# Design review: a nanobody against Naegleria LAMTOR5

The surface this nanobody covers is made mostly of β-strands, with aromatic and aliphatic side chains lying among polar and charged ones and loops at the edges. It belongs to late endosomal/lysosomal adaptor and MAPK and MTOR activator 5 (LAMTOR5) from Naegleria. All structures and reported effects on binding come from computation rather than experiment.

Target sequence: MDESVKQLNQQVQSQEEEILGYCCADNNGFCINSFGNLENNAEATSGYIRGILKRANRLALSNGQSNPVVVVECDSTKYILQSQDNANVCVVRKSSQNNLSSESEQEKE

Starting nanobody: QVQLVESGGGLVQAGGSLRLSCAASGFTGPILLMHWYRQAPGKEREWVAAITVSSSSTHYADSVKGRFTISRDNAKNTVYLQMNSLKPEDTAVYYCNVISDANPYSFNSYWGQGTQVTVSA

In silico complex, binder last:
Amino acid sequence: MDESVKQLNQQVQSQEEEILGYCCADNNGFCINSFGNLENNAEATSGYIRGILKRANRLALSNGQSNPVVVVECDSTKYILQSQDNANVCVVRKSSQNNLSSESEQEKE
Amino acid sequence: QVQLVESGGGLVQAGGSLRLSCAASGFTGPILLMHWYRQAPGKEREWVAAITVSSSSTHYADSVKGRFTISRDNAKNTVYLQMNSLKPEDTAVYYCNVISDANPYSFNSYWGQGTQVTVSA
């Protein structure tokens, strides 16, 4: 069975972007909302998101920068973390390195 | 310039219905996710419902599940919130929020100005 055939329909739709998961945490690390592949572990994930962004902000500010973006790139997925509207947001998307069939095939291993 | 225009709010008696709309325009990148939030006087802003653009998956806060329905029109970049069996505690300003793609490693969040919903006993 070709898992990447299920994904081929996605690559031709320029207006549609796939979100695999979402999690939003307050500044105390509590979950505001969550869905998709982050839903089943929302409270722990919220704590991780806040902790990562807090550390990233410390690094950025200590070097005269602000508003960091943190990306955790995995084999098939990536987690994009940003502070937005006084909240800590994580959007999960397909890996940007290779969104075509070869990356999906690698995940079966 | 990004614009989010909410409409459809108003005054309704308990048990009634309203349909909110949020028209999104001016986006240069793909819209990923559309939300409804609400804020009652003296309270924190509360998430109500979400819909994903690509799969049209819908998600609801427990307090509105079964009464509210989020939907969207892909051709118009418009999201709707059908609110049935309204209660006085649903009284709030309802806000549209849109998450859009900025580049492969970031996203933007935009908010509308809100529409007032008042539910009288």

Numbering is sequential along each chain and follows no antibody scheme. At the start, CDR1 and CDR2 meet the patch formed by target I19, Y22 and F35, while CDR3 lies across the strands bearing target V71, I80, V89 and V91. Each step makes one or two replacements in the incumbent, the best nanobody so far, and is compared with it.

Step 1. S106D with F107I ranks far lower. In the incumbent's CDR3, S106 only grazes target I80 and Q82, while F107 rests against I80, Q82, Q84, V89 and V91 and hydrogen-bonds to Q82 through its backbone. The variant has no reliable pose. Losing the broad ring could be responsible, as could placing a charge beside a nonpolar patch.

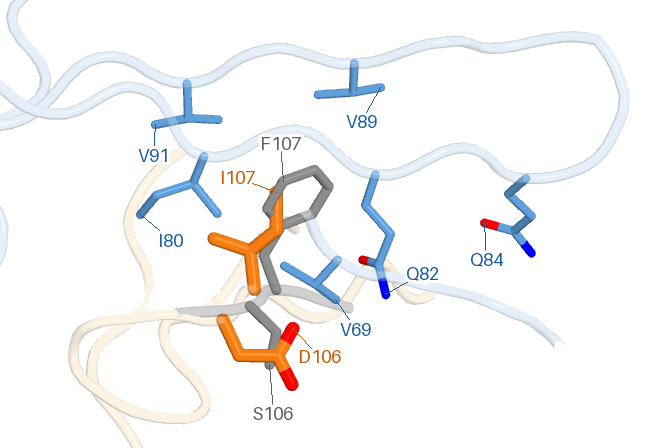
F107I and S106D near target V69, I80, Q82, V89 and V91, with old side chains gray, new ones orange and target residues blue. Throughout, dashed lines are the polar contacts of just the one model drawn; the discussion ignores those that don't recur across predictions.

Step 2. Y105W with F107Y ranks lower. Binder Y105 had leaned on target V71, and F107 on the patch around I80. Both positions stay aromatic, yet the variant cannot be placed with confidence. The larger indole or the added hydroxyl may fit poorly, but their effects are not separated.

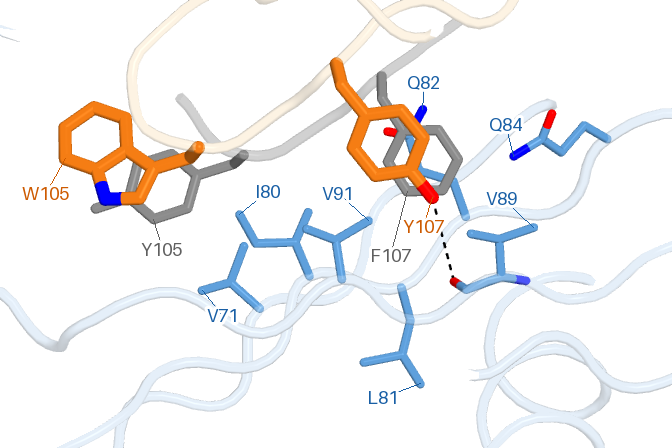
F107Y and Y105W with target V71, I80, Q82, V89 and V91.

Step 3. L32K with T52I ranks higher and becomes the incumbent. In CDR2, T52 touched only target F35, whereas I52 reaches I19 too. The pose shifts, bringing binder H35, W47 and A50 against target F35. In CDR1, position 32 gives up its contact with target I19 and puts a positive charge near R93, an unpromising trade. Better nonpolar packing around the isoleucine is the likelier source of the gain, though neither replacement is tried alone.

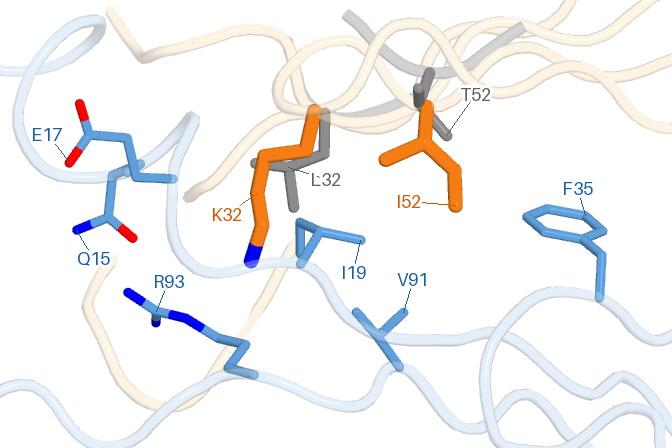
L32K and T52I with target E17, I19, F35 and R93.

Step 4. The pair N103L and S106D ranks far lower. Binder N103 had brushed target R93, and S106 had been lying against V69. No dependable pose emerges. This is the second setback involving D106, consistent with a carboxylate being unwelcome beside valine, but the leucine may also contribute.

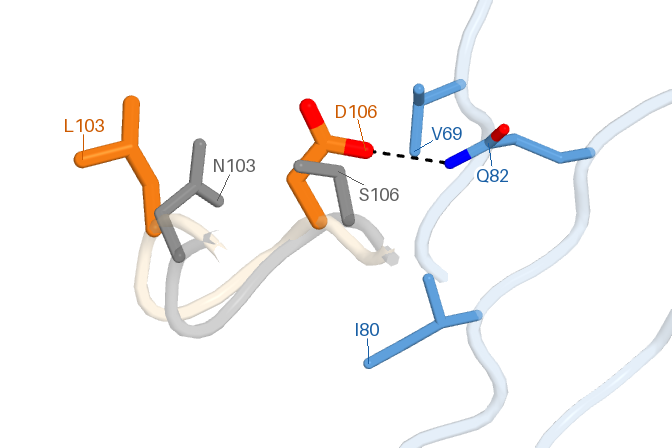
S106D and N103L with target V69, I80 and Q82.

Step 5. With P30E and H59L, the design ranks far lower and its placement becomes uncertain. Binder P30 had no stable contact, while H59 in CDR2 lay against target F35. Leucine may be a poor substitute for a flat ring there, or removing proline may loosen CDR1.

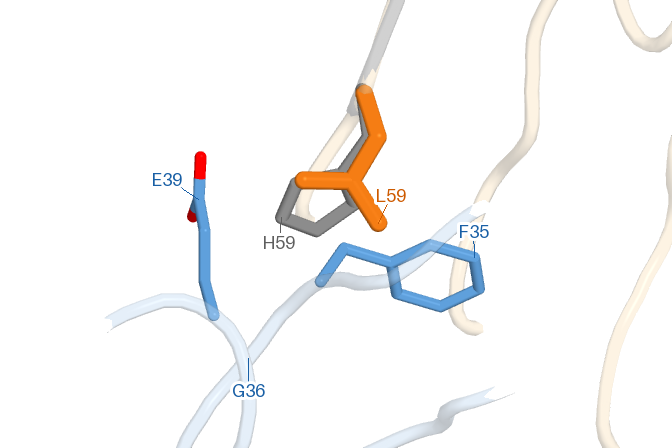
H59L near target F35, G36 and E39, with the variant laid onto the earlier design's pose.

Step 6. D101E, on its own, ranks higher and is carried forward. Both acids form a salt bridge from CDR3 to target R93, and the extra methylene may let glutamate do so with less strain. The contacts do not establish this, since the other changes look unfavorable: E101 sits near the like charge of target E17, and binder S109 loses a hydrogen bond to Q84.

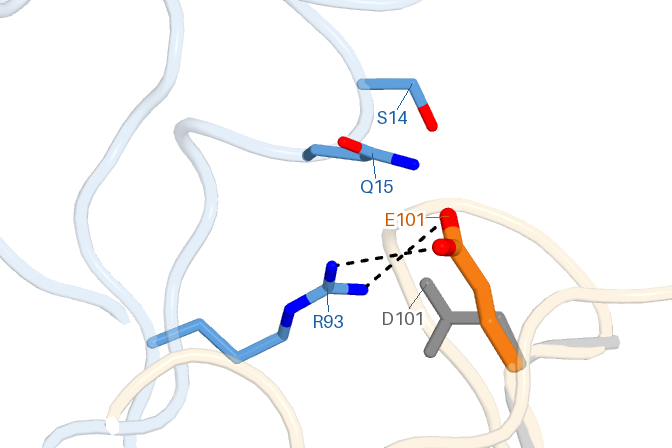
D101E with target S14, Q15 and R93.

Step 7. The single replacement A50F ranks far lower. The methyl group of A50, in CDR2, had fitted against target F35, which binder L33, H35, W47, I52 and H59 also touch. With phenylalanine there, no convincing complex is predicted. The likely reason is that this crowded spot has no room for another ring.

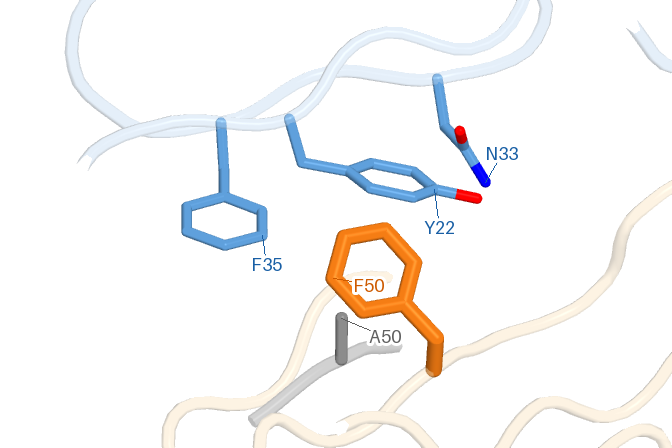
A50F with target Y22, N33 and F35.

Step 8. Combining L33T and S106R gives a design that ranks far lower. Binder L33 had bridged target Y22 and F35, and S106 had touched V69. The new binding mode is unresolved. Threonine offers the two rings less nonpolar surface, and arginine brings bulk and charge to a small residue's site, so either could be costly.

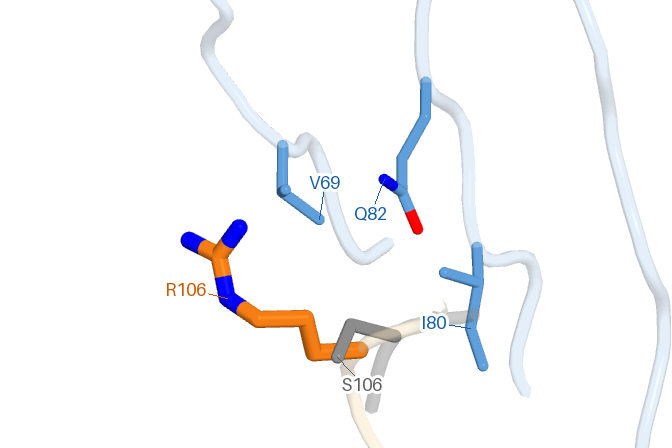
S106R with target V69, I80 and Q82.

Step 9. H59L together with F107S ranks far lower, with no trustworthy pose. The pair removes one ring from target F35 and another from the patch of I80, V89 and V91. Serine could cover little of that patch, but H59L also featured in step 5, so the loss cannot be assigned to position 107 alone.

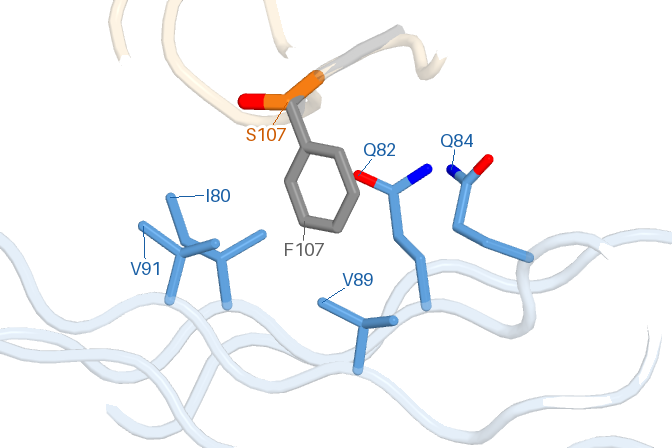
F107S near target I80, Q82, Q84, V89 and V91, with the variant laid onto the earlier design's pose.

Step 10. A50V plus S55G ranks far lower. Binder V50 still touches target F35, but binder H35 no longer does, and G55 loses serine's marginal contact with target E18. Taken with A50F, this suggests that even modest growth at position 50 disturbs the neighbors, although glycine could also make CDR2 too flexible.

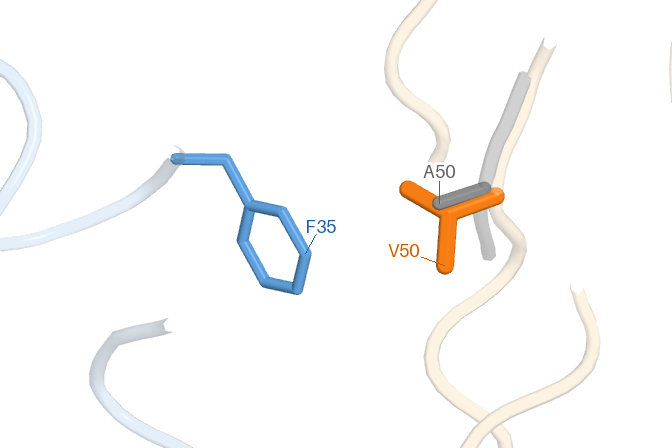
A50V beside target F35.

Step 11. The variant carrying S55T and N103L ranks far lower. The old residues only skimmed target E18 and R93, respectively, and the new ones make no lasting contact. Binder Y105 also comes away from target K78. These small changes hardly explain so large a drop, and an effect on loop shape is possible.

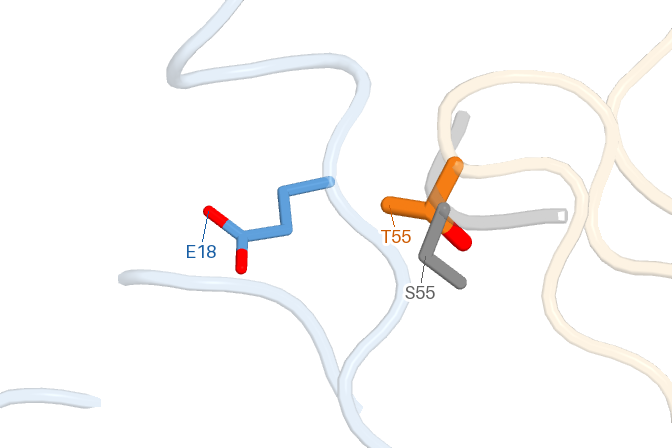
S55T beside target E18.

Step 12. I52L with Y105F ranks lower. The nanobody adopts a different pose: position 52 moves from target I19 and F35 to F30, and position 105 leaves target V71 and K78 for Y22 and F35. These contacts reflect a relocated binder, so they say little about how either conservative replacement would fit the original site.

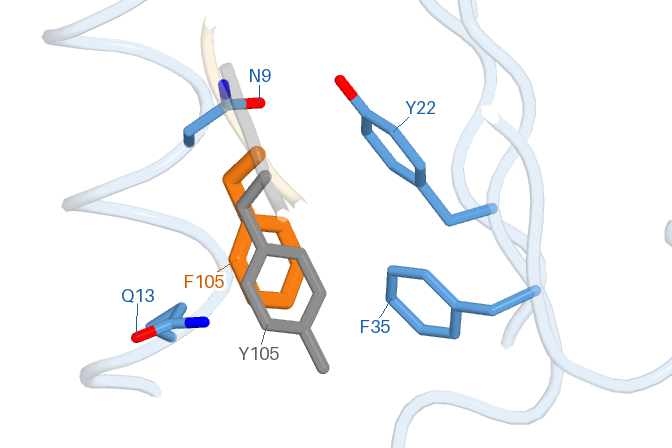
Y105F with target N9, Q13, Y22 and F35, with the old binder laid onto the new pose.

Step 13. Paired, L33V and F107R rank far lower and leave the pose in doubt. Valine has less reach than the leucine that spanned target Y22 and F35, while arginine introduces a charge where phenylalanine covered target I80, V89 and V91. Each plausibly weakens a nonpolar anchor.

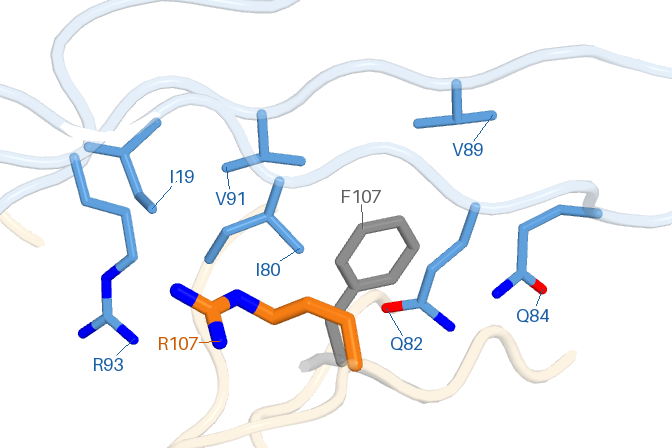
F107R near target I80, V89, V91 and R93, with the variant laid onto the earlier design's pose.

Step 14. I99Y with Y105N ranks higher and takes over as incumbent. In CDR3, I99 had no persistent contact, but Y99 reaches target Y22 and V89 and hydrogen-bonds to Y22. N105 keeps the old tyrosine's contact with target V71 and exchanges packing against K78 for a hydrogen bond to it. Both new side chains find suitable partners, so either or both may account for the gain.

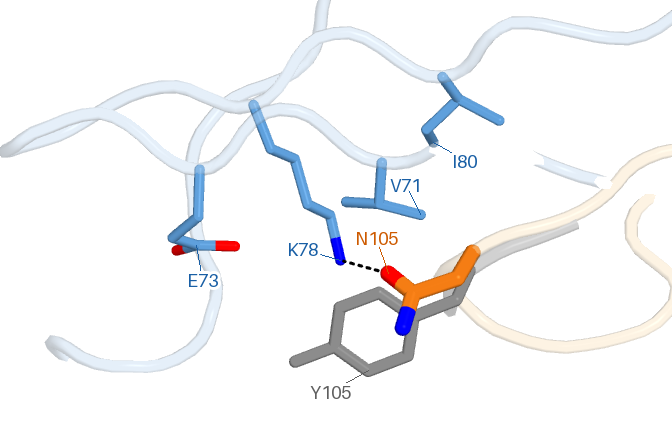
Y105N with target V71, E73, K78 and I80.

Step 15. H35D with P104T ranks far lower. Binder H35 had nestled against target Y22 and F35, and aspartate holds neither. T104 keeps proline's backbone hydrogen bonds to target K78 and R93, while framework W111 loses its bond to target D85. The contacts point toward H35D, since a short, charged side chain is a poor match for two aromatic rings.

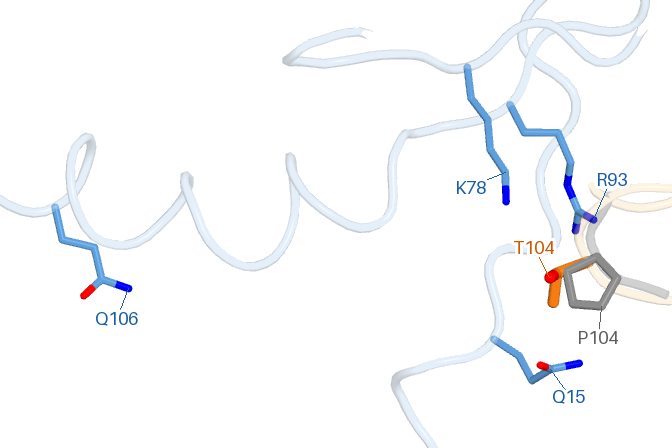
P104T with target Q15, K78, R93 and Q106.

Step 16. P104S alone ranks about the same, and the incumbent keeps its proline. Serine preserves the hydrogen bonds to target K78 and R93, which use the backbone and so need no particular side chain. This tolerance adds to the suspicion of H35D in step 15, although threonine is not tried by itself.

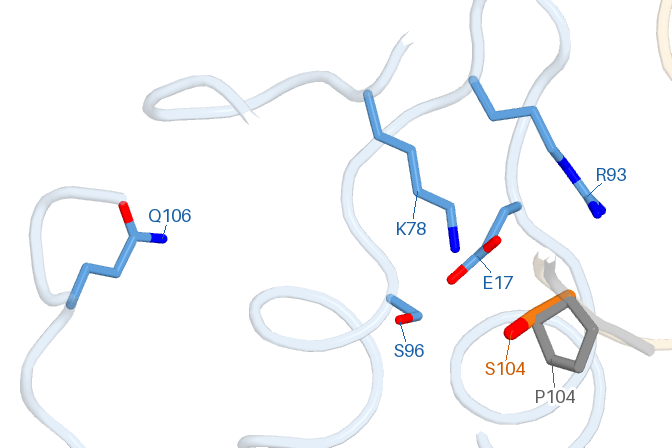
P104S with target E17, K78, R93, S96 and Q106.

Step 17. Together, H35M and S109F rank far lower, and the pose shifts. Binder M35 keeps target Y22 but loses F35. F109 trades serine's contact with target Q84 and hydrogen bond to D85 for contacts with Q82, V89 and V91. Binder Y99 abandons target Y22 for I19, which binder L33 releases. New hydrogen bonds from framework Y37 and E44 to target Y22 and N86, respectively, apparently do not compensate.

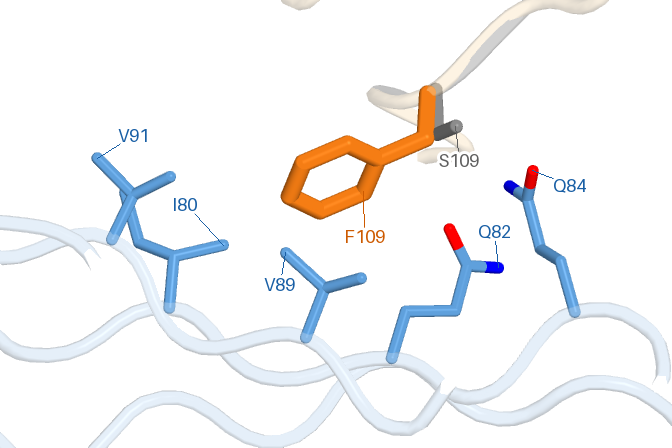
S109F with target I80, Q82, Q84, V89 and V91, with the old binder laid onto the new pose.

Step 18. S109F by itself ranks about level with the incumbent and is not kept. The ring lies against target Q82 and Q84, perhaps offsetting the lost hydrogen bonds from binder S109 and W111 to D85 and from the F107 backbone to Q84. The drop in step 17 therefore seems to come from H35M, alone or in combination with F109.

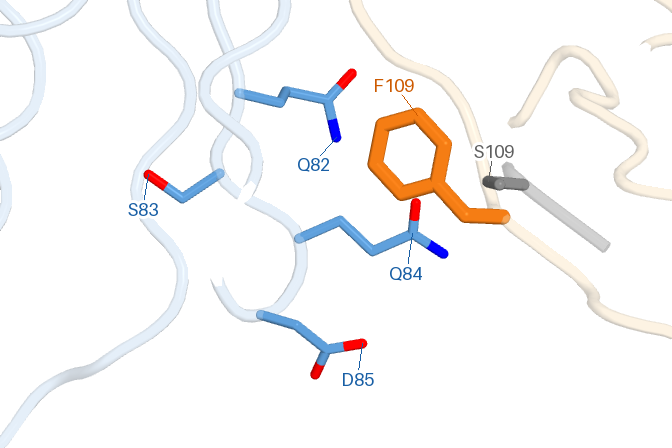
S109F with target Q82, S83, Q84 and D85.

The best design overall is the incumbent from step 14, carrying L32K, T52I, I99Y, D101E and Y105N. It ranks far higher than the starting nanobody, and its interface is predicted with confidence.

Final nanobody: QVQLVESGGGLVQAGGSLRLSCAASGFTGPIKLMHWYRQAPGKEREWVAAIIVSSSSTHYADSVKGRFTISRDNAKNTVYLQMNSLKPEDTAVYYCNVYSEANPNSFNSYWGQGTQVTVSA

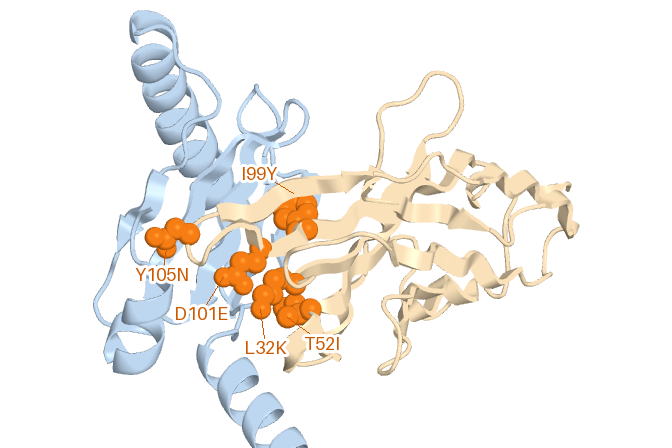
The whole final complex, with the target pale blue, the binder pale orange and the side chains that differ from the start as orange spheres.

The predictions favor a close-fitting, largely nonpolar collar around target I19, Y22 and F35. On the binder, this means leucine at 33, histidines at 35 and 59, tryptophan at 47, isoleucine at 52 and a small alanine at 50. Tyrosine at 99 adds a ring and a hydrogen bond against target Y22.

Along the neighboring strands, the favored CDR3 has phenylalanine at 107 over target I80 and V91, with its backbone bonded to Q82 and Q84. It pairs glutamate at 101 with target R93, offers asparagine at 105 to K78, and sets a small serine at 106 against V69. Positions 104 and 109 allow some freedom, accepting serine and phenylalanine, respectively, without gain.

The clearest thing to avoid is bulk at binder position 50. The predictions also discourage charge at 106, shorter side chains at 33, and replacing H35, H59 or F107. Changes at 55 and 103 fare poorly too, despite their faint contacts. All these further cautions rest on paired replacements, as does the case for I52, Y99 and N105, and only E101 improves the ranking in isolation.